A nanobody against a PepSY-like protein from Flavobacterium aquatile

One lysine stands out at this site, a lone positive charge in a patch made mostly of leucines, isoleucines and other nonpolar residues. It belongs to our target, a beta-lactamase-inhibitor-like PepSY-like domain-containing protein from Flavobacterium aquatile, and our binder is a nanobody of 113 residues. Every structure and every effect here is computed rather than measured, by a model that predicts the complex and judges its interface.

Here is the target, which may be one domain of the full protein: MKRIYKIIVVLLLVVNNLNSQNKNSFSKEEKLHFEPQINLLLDAFKTKKVAKLNKTLAIGYTIKGLPKGIEALALPQIIQQMPSFNKYEVKSLKFEKENYRIFLVFILKEQKINSDLLIDRQGKIKELNLLENLKMDVK

Here is the starting nanobody: QVQLQESGGGLVQPGGSLRLSCAASGTVSSNNIMGWYRQAPGKERELVASILTERISVYAESVEGRFTISRDNVKNTLYLQMNSLKPEDTAMYYCRDEDSGSWGQGTQVTVSS

In silico complex, binder last:
């Protein structure tokens, strides 16, 4: 029964988010859950250091498009070579298998990159998508 | 199906240079993530360098500043320019297409005085 109730509540949240479309900002509850992780990414873009960001990464996290096992080597070097994005906009939210996927845009002046994050219920980043949109949108 | 063939290995003195090539054929895309790996006798195969996008490459700490990965999208060829070679760079070097999981057969690099 508690598991069924949890599934129904989750489905309602997913439906409401899909019906809301095109979110430009977080609600207060969403800010408490997701904004800290996004701000750690912005800090990494700004400082070119990943030490703070690493603390919010789940064990075994992945970077979309990379082979498994090289994330710790790759992430600092990816951050070093990316623009120092200093703003973001949320495009949408999706619930995936008890996790939250956040679709967003990172912004530096006129430069924009589409990105997504998969964040677990503990607030740890399980998946980062920093590369797929760079291949198509870097100009 | 991607087919990979490495070349350019050989015997070189410490401080020397070599340029490895990996010719790719088959269903390869210029957007594929590709990399160079190496395996010394008795050791695990390790990543040396990977090209992730046209602008983003990743290097093992032991080779950063000495090795350069690059790609010629017209020739579908991945390169590894290896400068300031050291005896510890001695290994079999393998090209990999990360999207397909395909490996080349390898090319031996031996750095010896």

Numbering runs sequentially along each chain and follows no antibody scheme. At the start, the nanobody's CDR2 loop supplies most of the interface. Its L52 rests on target L66, I78 and L131, its T53 on target L134, its I56 on target I78 and Q81, and its V58 on target A74 and Q77. Binder S57 and Y59 make backbone hydrogen bonds to target Q81 and Q77, respectively. CDR1, CDR3 and framework residue L47 provide the rest.

Each round mutates the best design so far, which I call the incumbent. Mutations carry forward only when they bring a predicted gain.

We begin with S57D in CDR2, and the model suggests that it leaves affinity for the target lower than before. The serine bonds to target Q81 through its backbone, but with aspartate the nanobody cannot be placed reliably. Aspartate has the same backbone, so that bond alone does not explain the loss.

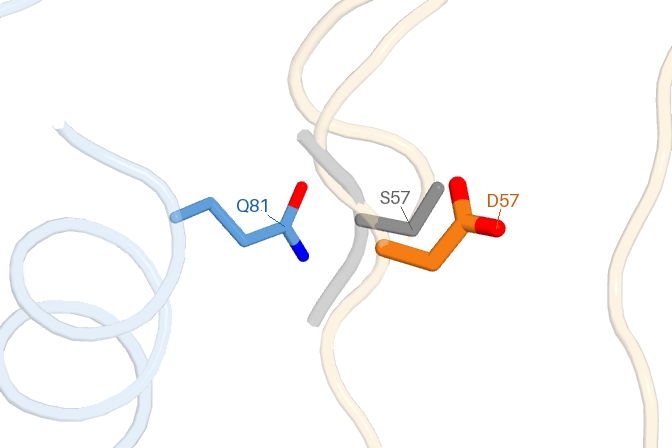
S57D beside target Q81, with the old side chain in gray, the new one in orange and the target in blue. These views use one predicted model apiece and draw its polar contacts as dashes; the text goes by what most predictions agree on, which may be fewer bonds.

Round two is I56V, also in CDR2, and the prediction is a loss of affinity. The isoleucine lies against target I78 and Q81, while the valine variant has no dependable position on the target. Valine is one carbon shorter, so the extra reach of isoleucine may matter here.

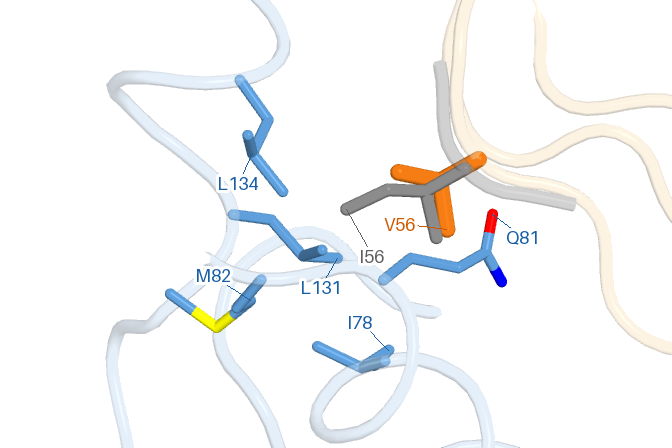
I56V among target I78, Q81, M82, L131 and L134.

The variant in round three, N31W with I56W, is expected to lose affinity. Binder N31, in CDR1, starts with a backbone hydrogen bond to target K135, our lysine, and binder I56 sits against a target helix. With both tryptophans, the modelled complex becomes uncertain. Bulk is a plausible cause, but we cannot assign it to either position.

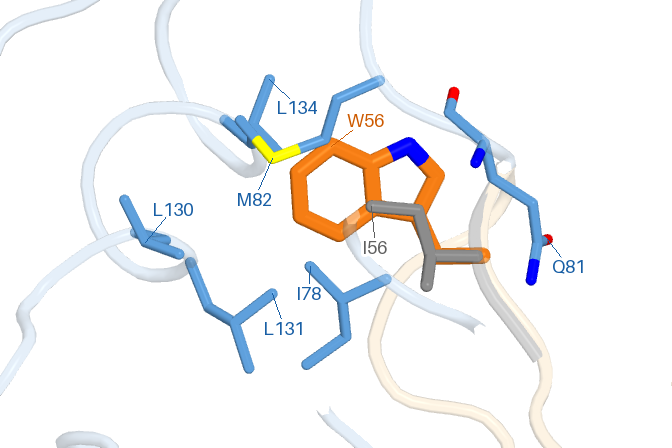
I56W, laid onto the earlier design's pose, with target I78, Q81, M82, L130, L131 and L134.

In round four, the model suggests that E54R lowers affinity. This CDR2 glutamate has no consistent partner on the target, and the arginine variant gives no trustworthy arrangement. Reversing a charge can act at a distance, but the contacts offer no explanation.

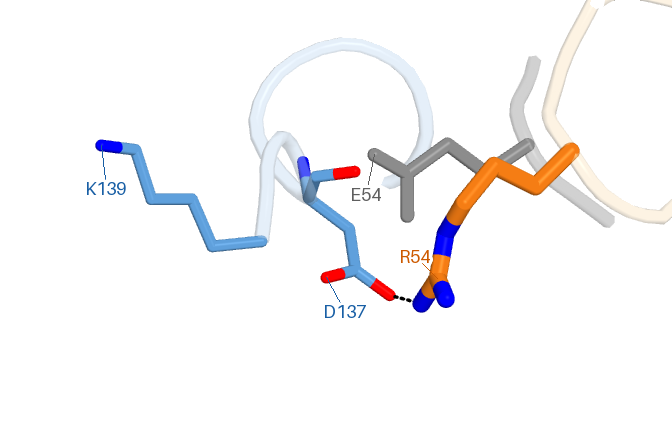
E54R with target D137 and K139.

Round five pairs S57Q with R96K, for a predicted loss of affinity. In the incumbent, S57 has its backbone bond to target Q81, and R96, in CDR3, just grazes target P67. The variant cannot be positioned with confidence, and either mutation could be responsible.

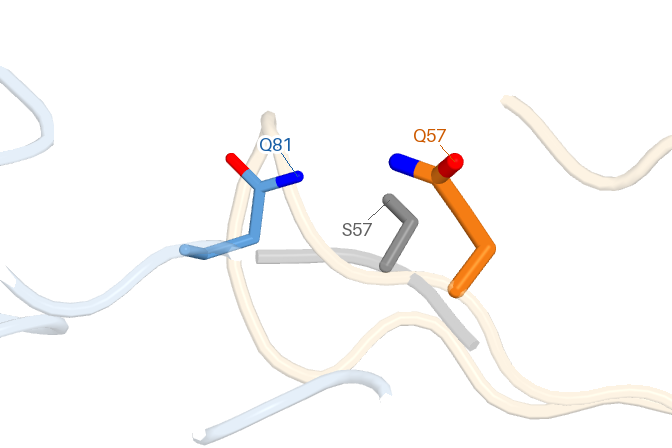
S57Q beside target Q81.

The E98T variant of round six is expected to keep roughly the incumbent's affinity. Glutamate and threonine at this CDR3 position both lean on target P67, which suggests that the contact does not need a negative charge. The starting design remains our incumbent.

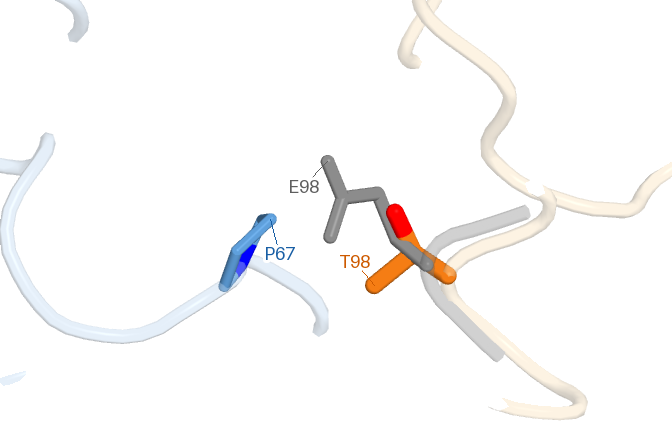
E98T beside target P67.

Round seven combines I33F with V58I, and the model suggests that they leave affinity higher than before. In CDR1, I33 touches only target G65, whereas F33 also reaches target L66, L131 and K135. A flat, nonpolar ring is a natural partner for leucines and for the carbon stem of a lysine. In CDR2, I58 keeps the valine's contacts with target A74 and Q77. The new contacts point toward the phenylalanine, but the mutations arrive together, so we cannot divide the credit. Both go into the new incumbent.

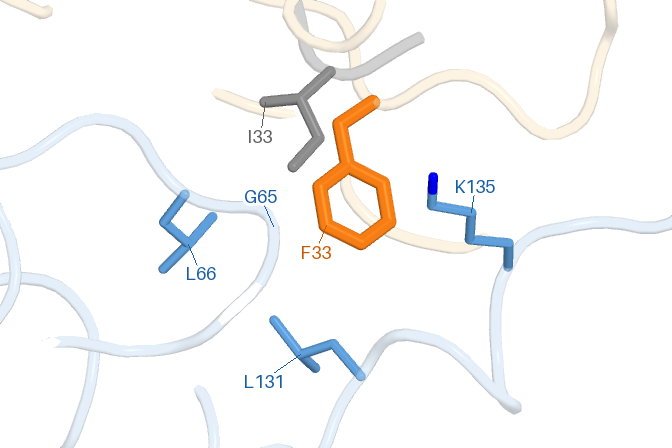
I33F with target G65, L66, L131 and K135.

Round eight brings F33Y with I56P, and a large predicted loss of affinity. Where the incumbent has F33 against the target's leucines and I56 against target I78 and Q81, the variant has no reliable pose. Tyrosine adds a hydroxyl in largely nonpolar surroundings, while proline shortens the side chain and constrains the backbone. Either could do the damage.

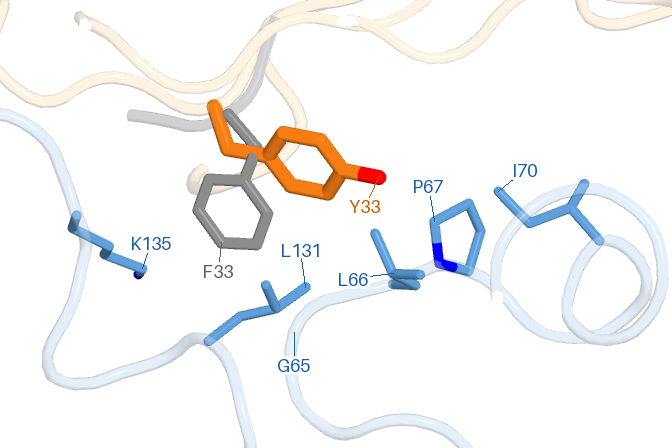
F33Y, laid onto the earlier design's pose, with target G65, L66, P67, I70, L131 and K135.

In round nine, the N32S variant is predicted to hold about the same affinity. Neither asparagine nor serine makes a lasting target contact from this CDR1 position, which fits the neutral result. We keep the asparagine.

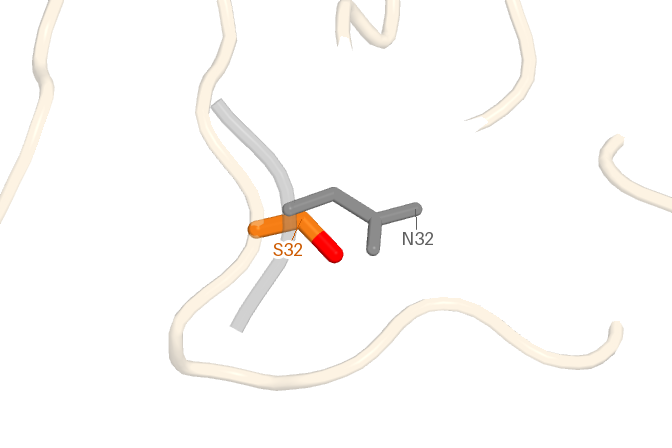
N32S, with no target residue close enough to be drawn.

For round ten, the model suggests that I56A leaves affinity far lower than before. The isoleucine's contacts with target I78 and Q81 give way to a complex too uncertain to read. Alanine offers only a methyl group, so, as with valine, I infer that the side chain is too short to fill this space.

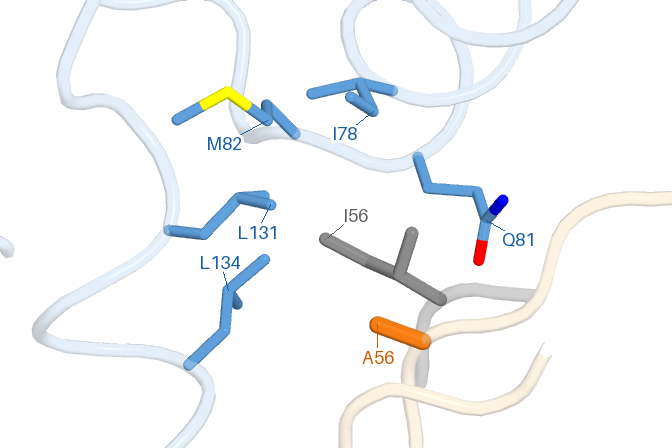
I56A among target I78, Q81, M82, L131 and L134.

Round eleven is E98D, and predicted affinity comes out about level. The shorter acid still rests on target P67, as glutamate and threonine do. This contact seems tolerant of modest changes in both length and charge, and binder E98 stays.

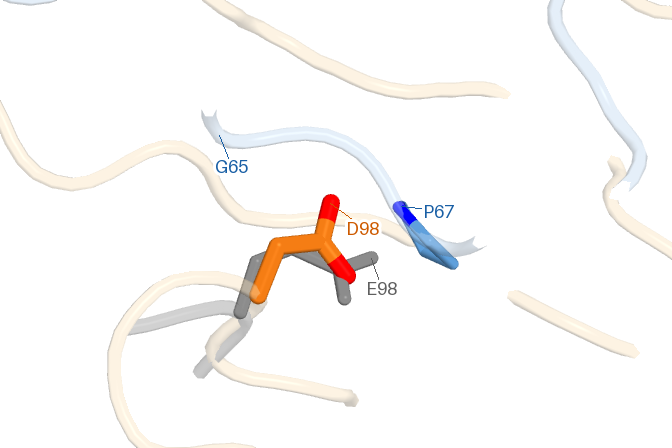
E98D with target G65 and P67.

The variant in round twelve, R55T with I56L, is expected to lose affinity. Binder position 55 only brushes target Q81, before and after. At binder position 56, leucine keeps target Q81 but lets go of I78, and elsewhere binder F33 loses target L66. Leucine and isoleucine are the same size but branch differently, so shape may be the issue, though we cannot rule out an effect of R55T.

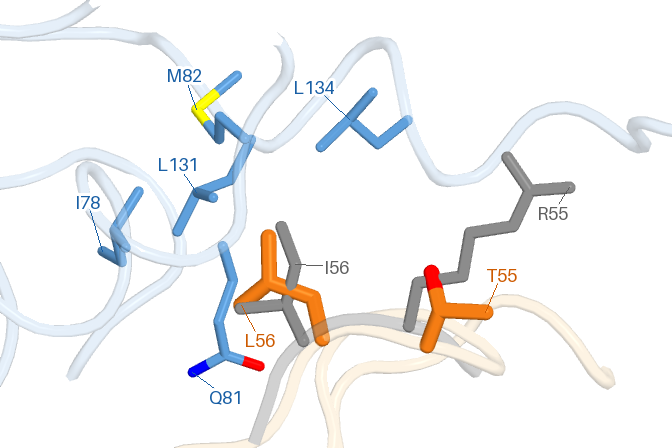
I56L and R55T with target I78, Q81, M82, L131 and L134.

In round thirteen, the model suggests that S57F raises affinity. Phenylalanine makes the same backbone hydrogen bond to target Q81 as serine, and its ring picks up no new partner, so the contacts leave the gain unexplained. An effect on the loop's shape is possible, but that is a guess. F57 joins F33 and I58 in the incumbent.

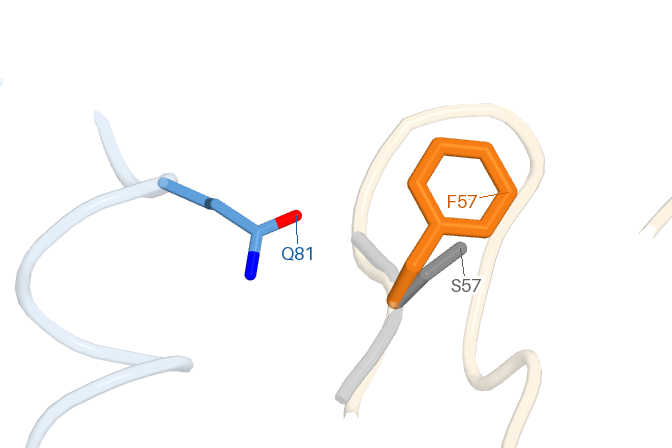
S57F beside target Q81.

Round fourteen is T53S, in CDR2, with a predicted gain in affinity. Serine is threonine without its methyl group, and both touch target L134. The differences appear elsewhere: binder F33 and I56 now reach target L134 too, and binder I58 reaches target I78. My inference is that the smaller residue lets its nonpolar neighbours settle closer to the target. We carry S53 forward.

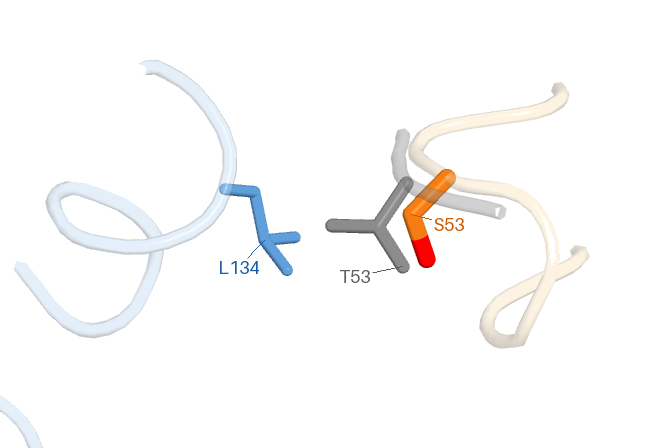
T53S beside target L134.

The S53V variant of round fifteen is predicted to lose a great deal of affinity. Valine keeps the contact with target L134 and adds K135, but binder F33 and I56 both come away from that leucine. Valine branches as threonine does, and the contacts it costs are also missing with threonine. That supports the idea that a branch here props the surfaces apart.

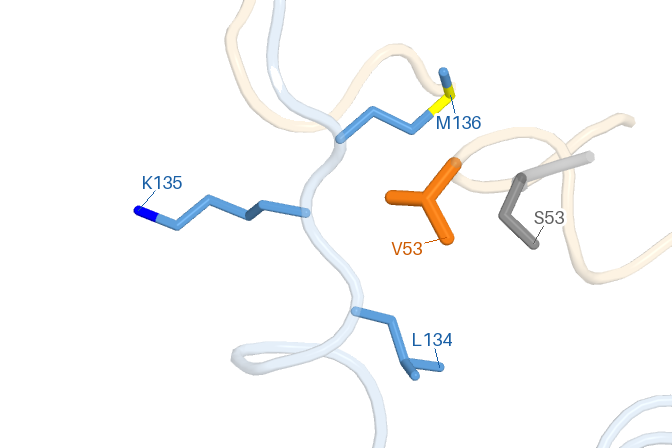
S53V with target L134, K135 and M136.

In round sixteen, the model suggests that F33E leaves affinity far below the incumbent's. Glutamate lies against target K135 and forms a salt bridge with it, but gives up the ring's contacts with target G65, L66, L131 and L134. Pairing with the lysine's charge appears to be poor compensation for uncovering the nonpolar surface beside it.

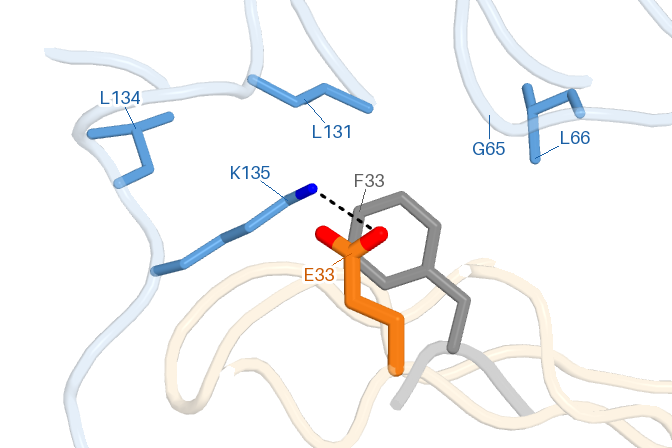
F33E with target G65, L66, L131, L134 and K135.

Round seventeen is S53Q, and the prediction is a large loss of affinity. Glutamine still touches target L134, extends to target K135 and hydrogen bonds to that lysine's backbone. Meanwhile, binder F33 loses target L131, L134 and K135. The longer side chain seems to win its contacts by crowding out the ring.

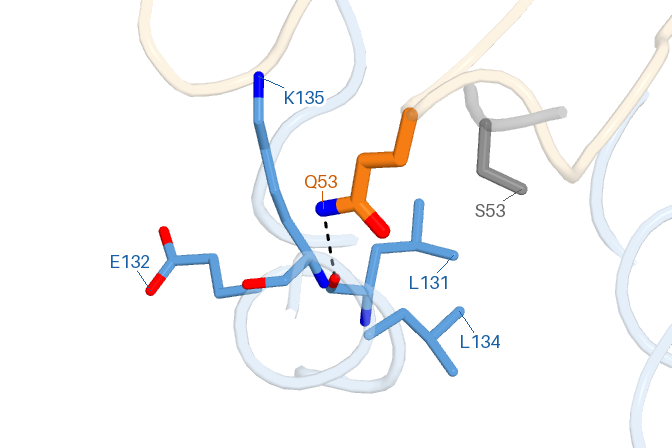
S53Q with target L131, E132, L134 and K135.

In round eighteen, the I56F variant is expected to lose affinity by a wide margin. The ring keeps the isoleucine's contacts with target I78, Q81 and L134, and adds L131. Binder N31 gains a hydrogen bond to the backbone of target K135, and binder L52 now touches that lysine. However, binder F33 loses target L134 and K135, and binder L52 loses target L66. The extra bulk probably shifts the whole fit, at a cost the new contacts do not repay.

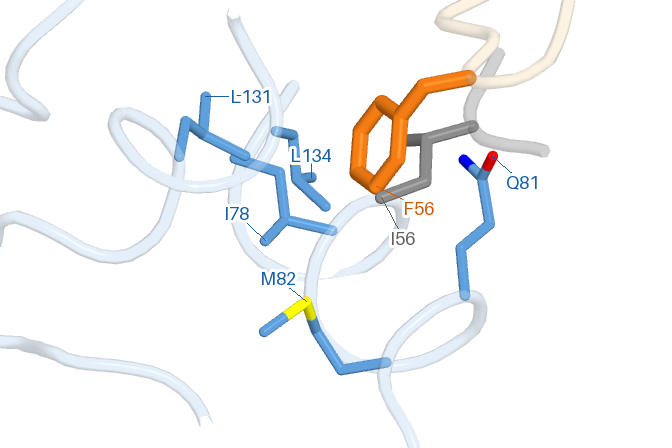
I56F among target I78, Q81, M82, L131 and L134.

The best design overall is therefore the incumbent from round fourteen, carrying I33F, T53S, S57F and V58I. Its predicted affinity is far above that of the starting nanobody, and the model is confident about its interface.

Here is its sequence: QVQLQESGGGLVQPGGSLRLSCAASGTVSSNNFMGWYRQAPGKERELVASILSERIFIYAESVEGRFTISRDNVKNTLYLQMNSLKPEDTAMYYCRDEDSGSWGQGTQVTVSS

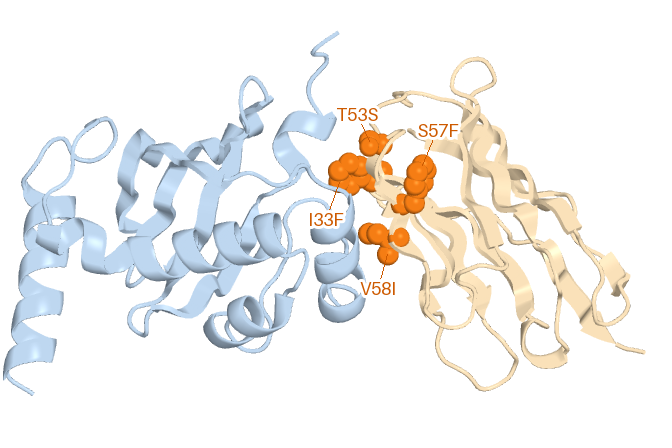
The whole final complex, with the target in pale blue, the binder in pale orange and the side chains that differ from the start as orange spheres.

So what does this target want from a binder? The predictions favor a closely fitted nonpolar surface over target L66, I78, L131 and L134, carried by binder positions 33, 52, 56 and 58. At 33 they favor phenylalanine, spanning the target's loop at G65 and its helix at K135. At 56 they favor isoleucine, since valine, alanine and phenylalanine each fare worse as single changes. At 53 they favor a small serine, apparently because it leaves room for those two side chains. Isoleucine at 58 lies along target L73, A74, Q77 and I78, though its own contribution is never isolated, and phenylalanine is favored at 57 for reasons the contacts do not reveal.

Around that core, the backbones of binder F57 and Y59 hydrogen bond to target Q81 and Q77, and binder L47 covers target I70. Our lysine, target K135, is flanked by binder N31 and F33 and forms a salt bridge with binder D99. The roles of binder L47, L52, Y59 and D99 rest on the modelled structure alone, since none is mutated. Binder positions 32 and 98 tolerate the modest changes tried.

The predictions argue against an acid at binder position 33 or 57, arginine at 54, a branched or long side chain at 53, and shrinking or enlarging the residue at 56. Above all, they disfavor a new salt bridge or hydrogen bond that comes at the expense of the fit between binder F33 and the target's leucines.